# Minibinder design against a bacterial VapC family toxin

The target is a bacterial VapC family toxin from a type II toxin-antitoxin system.

Target sequence: MIVADTHLIAYLAMPSPYTEEAERLLVRDPEWVAPVLWRSEFRNALALYLRKGLIRFEQALDIQAEMESLFQGKEYEVASLDVLSLIN

Starting binder sequence: SEMEKEVLEVLDSMPLFSKRQRKIVRANVKEIAEMAEEMLEEPEDEEGASEEEKRDRKEMLIKFAILRILRRERAEELAAQ

Structure prediction before any mutation:
């Protein structure tokens, strides 16, 4: 079981030097889980790519939908106090 | 093939996809199925996995194969601009 952070998710979604390693990890251990707040963090990452001109707006919407579909049923909720604990 | 049918069933379970994404997946269903089959043929280290765990793994790898094709098509669009 892998607890995925937003960087790992981004490596799958958008080509980078780390994408191939992230893909191998998923094939070897497909049980990925992520805190549901990953959705907002990932949208912020996509917004940065939009501002840099690396993707178009419609592509950003498609990428978000694709990654949300991948994690469907694999997300866990964190209470507000627990979110502060996860920051550090 | 049976895997191609499973790919289309998984696609139908992905509620947020646009008509364009669905069109791309349907046009590439054979390659997606082959990609998923290759990933499932890798040695499993999960002796004793339940039938549910096996289905979850299969579904995840099918979704991943779909995403890889969509990512490739997106990259080709950008290169063509």

All structures and binding effects described here are computed estimates, and none has been tested by experiment.

## 1. Candidate R74L

R74L, in the binder's third helix, is predicted to impair binding. Leucine still packs against target Q59 and I63 but cannot keep the arginine's salt bridge with target E66, a likely cause of the decline. Binder E77 and L78 also lose contacts, and new polar contacts from binder R20 and Q81 evidently do not compensate. The starting design remains the parent sequence.

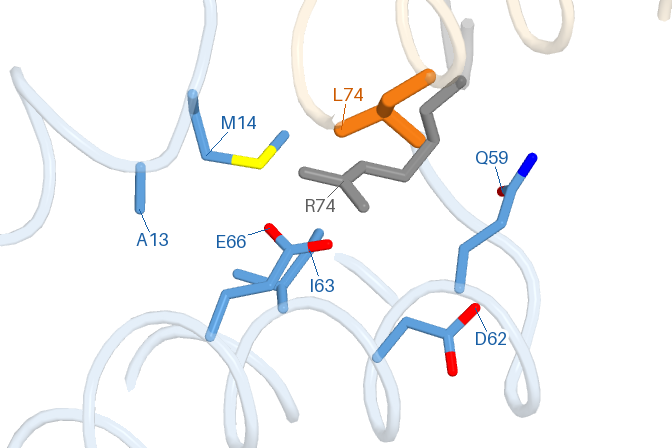
R74L near target Q59, D62, I63 and E66, with the old side chain gray, the new one orange and target residues blue. Here and below, any dashes link polar atoms that lie close in one sampled model; the text goes by what most predictions agree on, which may be fewer bonds.

## 2. Candidate E42T

With the binder loop mutation E42T, predicted affinity is essentially unchanged. Glutamate and threonine both only graze target V27, so there is little interaction to lose with the charge. The parent sequence is kept.

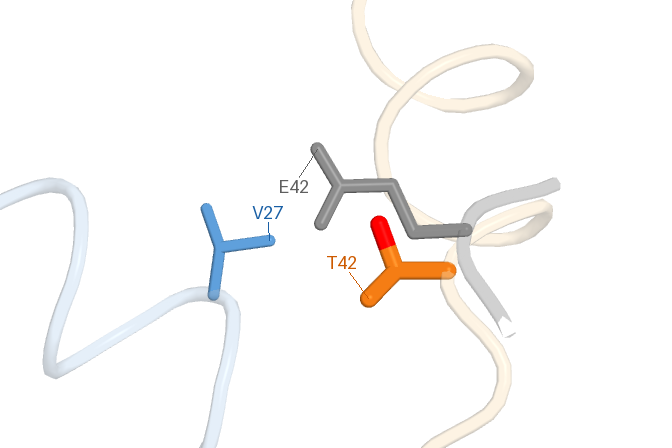
E42T beside target V27.

## 3. Candidate E46R

E46R ranks about level with the parent sequence and is not adopted. The loop glutamate has no stable target contact, whereas arginine forms a salt bridge with target E31. Binder D45 also engages target R28, and binder F64 reaches target L12. Binder L61 and F64 lose packing on target P30 and V27, respectively, which may offset these gains.

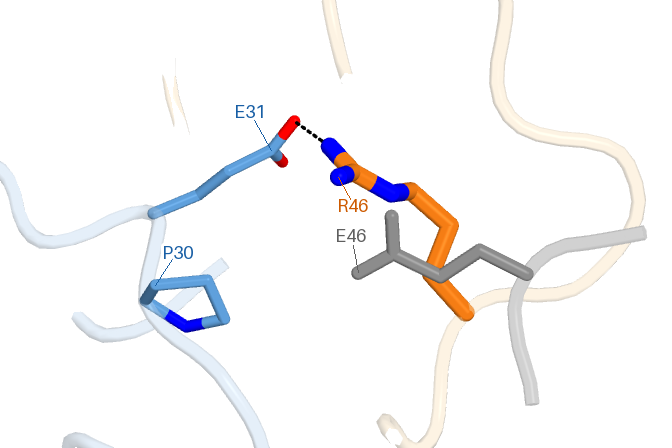
E46R with target P30 and E31.

## 4. Candidate L70Y

L70Y is far inferior by the score and is dropped. Tyrosine packs against target E66 from the third helix, as leucine does, but binder Q21 in the second helix loses its packing on target D62 and its hydrogen bonds to the D62 backbone and to E66. The larger ring may crowd this polar cluster, a cost that a new contact between binder F64 and target L12 seems unable to cover.

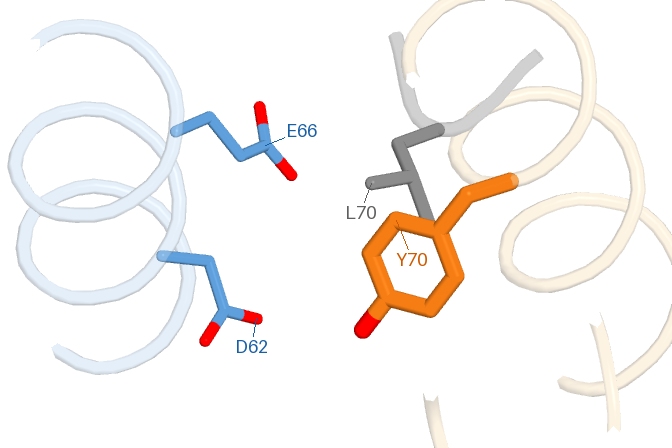
L70Y with target D62 and E66.

## 5. Candidate F64V

Predicted affinity decreases with F64V, so the parent sequence stays. Phenylalanine spans target E23, L26 and V27 from the third helix, while valine reaches only E23. Binder M39, L61 and K63 also lose contacts, although binder L16, F17 and R20 gain some elsewhere. Valine is probably too small to cover the hydrophobic patch, and its lower helix propensity may add to the cost.

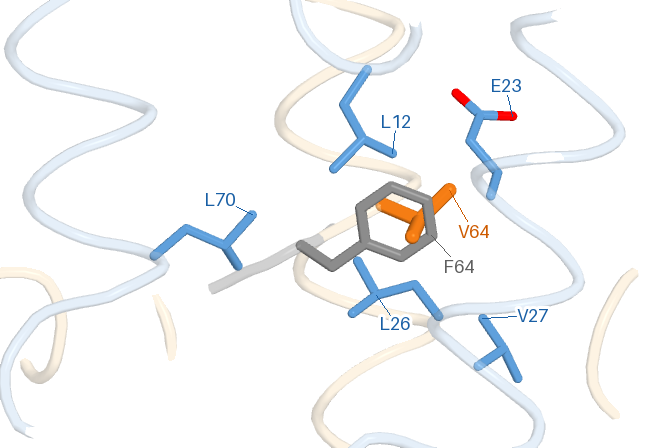
F64V among target L12, E23, L26, V27 and L70.

## 6. Candidate F17L

F17L is predicted to improve binding and becomes the parent sequence. This binder loop position packs against target E66 both before and after the mutation, so the contacts do not explain the gain. A smaller aliphatic side chain may simply fit more easily beside the target helix.

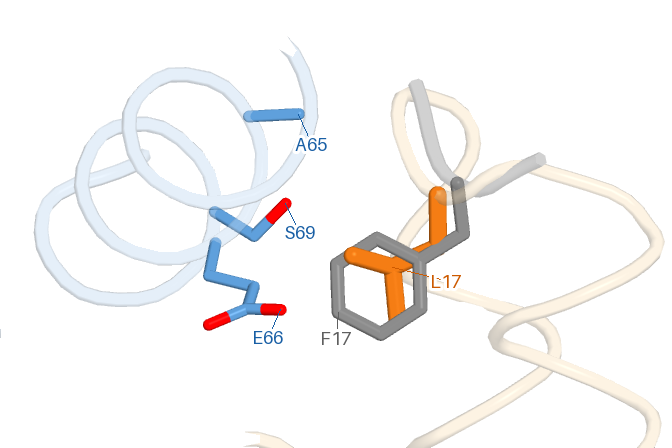
F17L near target A65, E66 and S69.

## 7. Candidate P43Y

P43Y, made on the F17L parent sequence, leaves predicted affinity about the same and is not retained. The loop proline makes no lasting target contact. Tyrosine packs on target P30, and binder R57 gains a salt bridge with target E31. These additions may be too exposed to matter, or may be balanced by the loss of proline's rigidity.

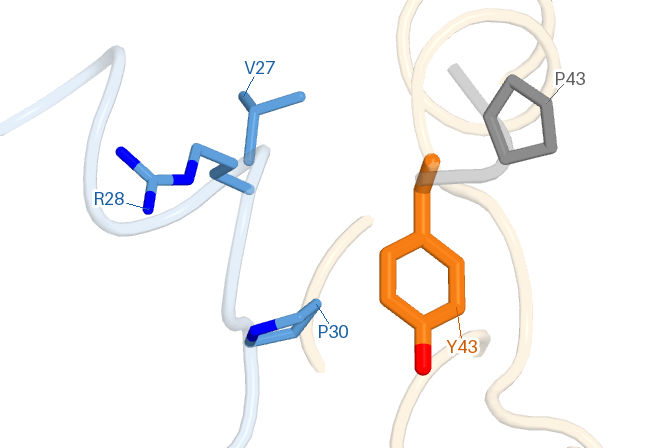
P43Y near target V27, R28 and P30.

## 8. Candidate L78I

L78I ranks better, and the parent sequence now carries both F17L and L78I. Near the end of the third helix, isoleucine packs on target Q59 just as leucine does, while binder M60 loses its contact with target K74. The contacts offer no clear reason for the gain, though the different branching may suit the local surface.

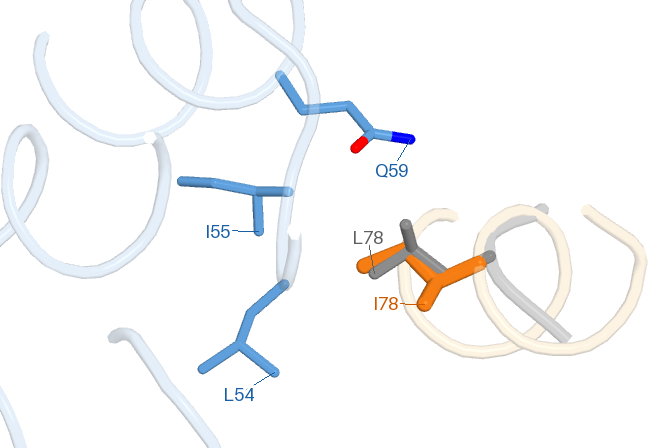
L78I beside target L54, I55 and Q59.

## 9. Candidate P43Y

On the doubly mutated parent sequence, P43Y again makes no appreciable difference to the ranking. Where proline has no stable contact, tyrosine now lies against target V27 and R28, and binder M60 regains target K74. The ring's change of partners between the two candidates suggests that it has no well-defined pocket. Proline stays.

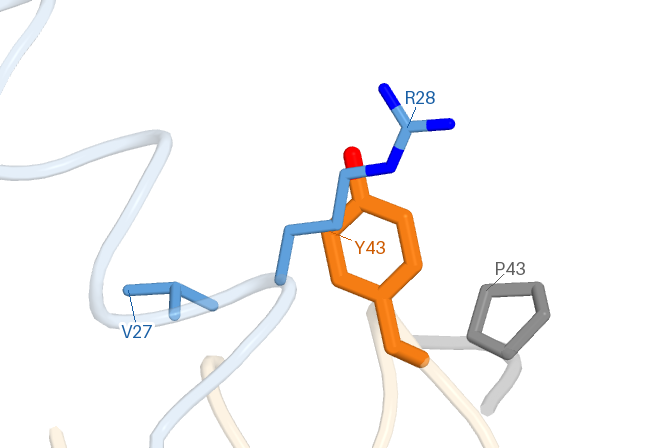
P43Y with target V27 and R28.

## 10. Candidate E46Q

E46Q is comparable to the parent sequence by the score and is set aside. Glutamine just brushes target E31, where glutamate has no steady contact. Negative, neutral and positive side chains all fare similarly here, so charge at this loop position appears unimportant.

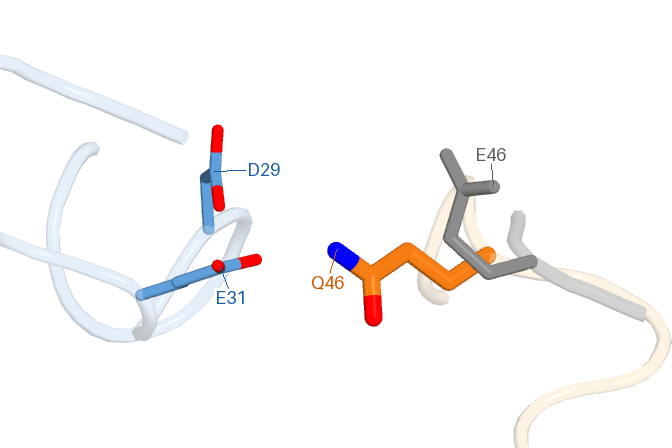
E46Q near target D29 and E31.

## 11. Candidate A75E

Predicted affinity is much lower with A75E, and the mutation is discarded. The alanine, in the third helix, has no consistent target contact, and the glutamate variant yields no reliable model of the complex, so its contacts cannot be read. One possibility is that a larger, charged side chain is poorly accommodated near target P15, but this is uncertain.

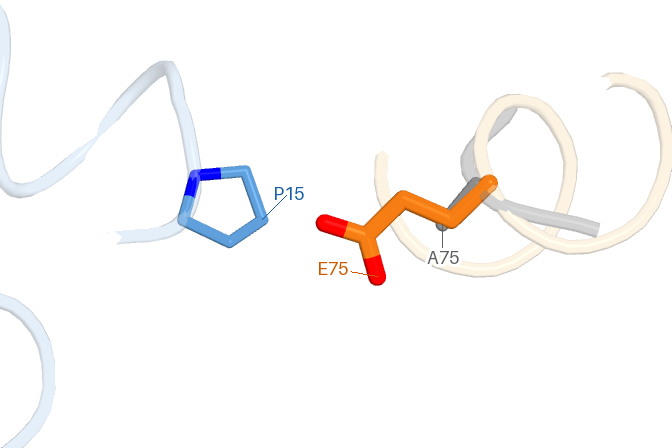
A75E near target P15, with the variant laid onto the parent sequence's pose.

## 12. Candidate E53K

E53K has no clear effect on predicted binding, and the parent sequence stands. The glutamate, early in the third helix, does not steadily engage the target, and lysine makes only glancing contact with target E31. The charges are complementary, but probably too loosely paired to help.

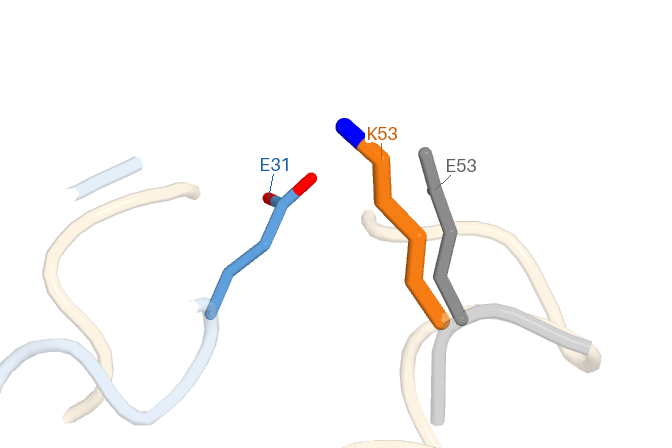
E53K near target E31.

## 13. Candidate R68K

R68K ranks alongside the parent sequence and is not carried forward. Arginine in the third helix forms a salt bridge with target E23, which the shorter lysine scarcely reaches. The bridge seems dispensable, perhaps because binder R71 also pairs with E23.

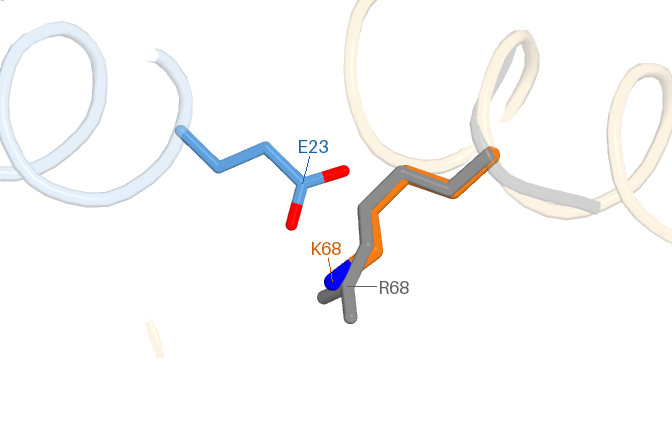
R68K beside target E23.

## 14. Candidate R57K

Predicted affinity holds steady with R57K. Both residues pack against target P30 from the third helix, presumably through their aliphatic stems, so the type of charged tip seems to matter little. Arginine is kept.

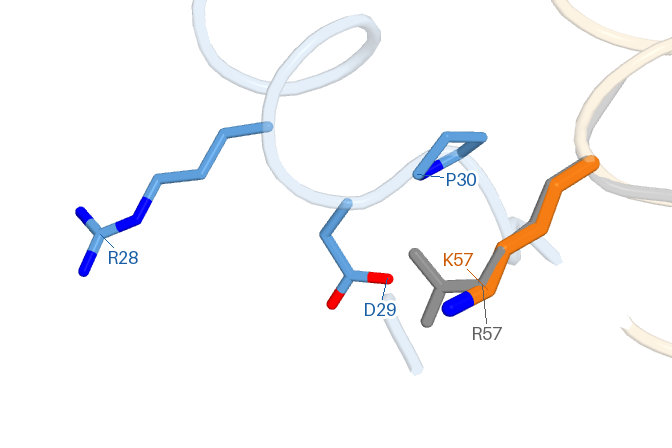
R57K near target R28, D29 and P30.

## 15. Candidate D56E

D56E is neither superior nor inferior by the score, leaving the parent sequence in place. The extra methylene turns a marginal contact between this third-helix position and target K74 into a salt bridge. Exposed ion pairs compete with water, which may be why the ranking does not move.

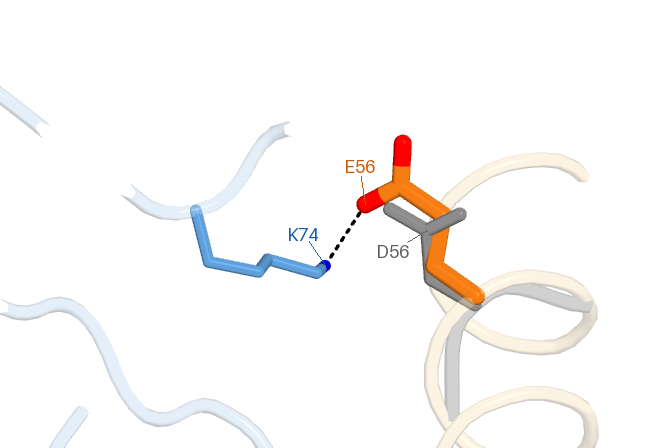
D56E with target K74.

## 16. Candidate M39A

M39A is predicted to bind about as well as the parent sequence and is not adopted. Alanine in the second helix still packs on target V27, so the long methionine side chain appears unnecessary. Binder R68 loses its salt bridge with target E23, again without a clear penalty.

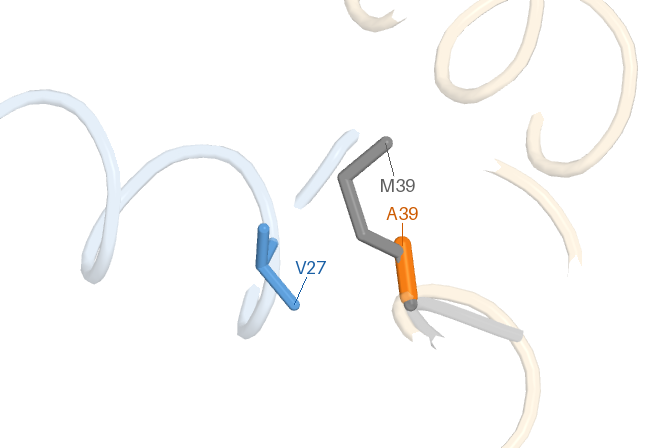
M39A beside target V27.

## 17. Candidate S18N

S18N leaves the ranking essentially where it is and is not kept. The loop serine only skims target D62, whereas asparagine donates a hydrogen bond to it. The new bond may do little more than replace one to water.

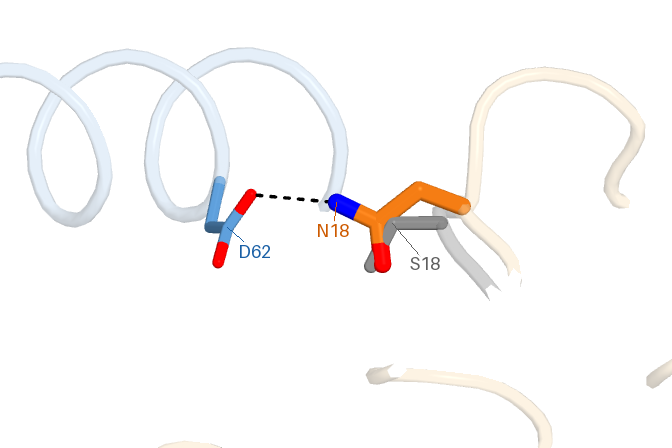
S18N with target D62.

## The best design

The best design carries F17L and L78I. It ranks better than the starting binder, and its interface is modeled with confidence.

Final binder sequence: SEMEKEVLEVLDSMPLLSKRQRKIVRANVKEIAEMAEEMLEEPEDEEGASEEEKRDRKEMLIKFAILRILRRERAEEIAAQ

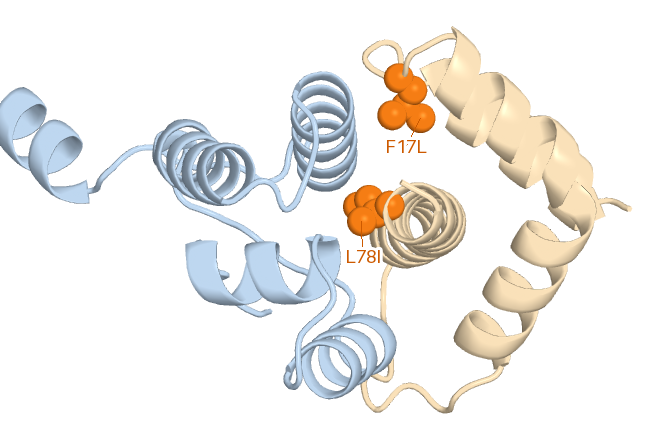
The whole final complex, with the target pale blue, the binder pale orange and the side chains that differ from the start as orange spheres.

## What the predictions favor

The binder's third helix carries most of the modeled interface. Binder M60, L61, F64 and L67 supply hydrophobic packing across target L26, V27, P30 and L70. Of these, only position 64 is tested, and it favors the large phenylalanine over valine.

Around target D62 and E66, the predictions favor preserving the polar network: arginine at binder position 74 for the salt bridge, and the hydrogen bonds of binder Q21. Compact aliphatic residues suit the nearby packing positions, with leucine preferred to phenylalanine at binder position 17 and to tyrosine at 70. Isoleucine is preferred to leucine at 78, against target Q59. Binder K63 hydrogen bonds to the backbone of target S69, and binder R71 engages target E23 and the L12 backbone, though neither is tested by mutation.

The changes to avoid most are tyrosine at binder position 70 and glutamate in place of the small A75, followed by leucine at 74 and valine at 64. Binder positions 39, 42, 53, 57 and 68 tolerate the substitutions tried, and added contacts from positions 18, 43, 46 and 56 bring no predicted benefit. Overall, the predictions favor refining side-chain shape at existing contacts over adding new ones at the rim.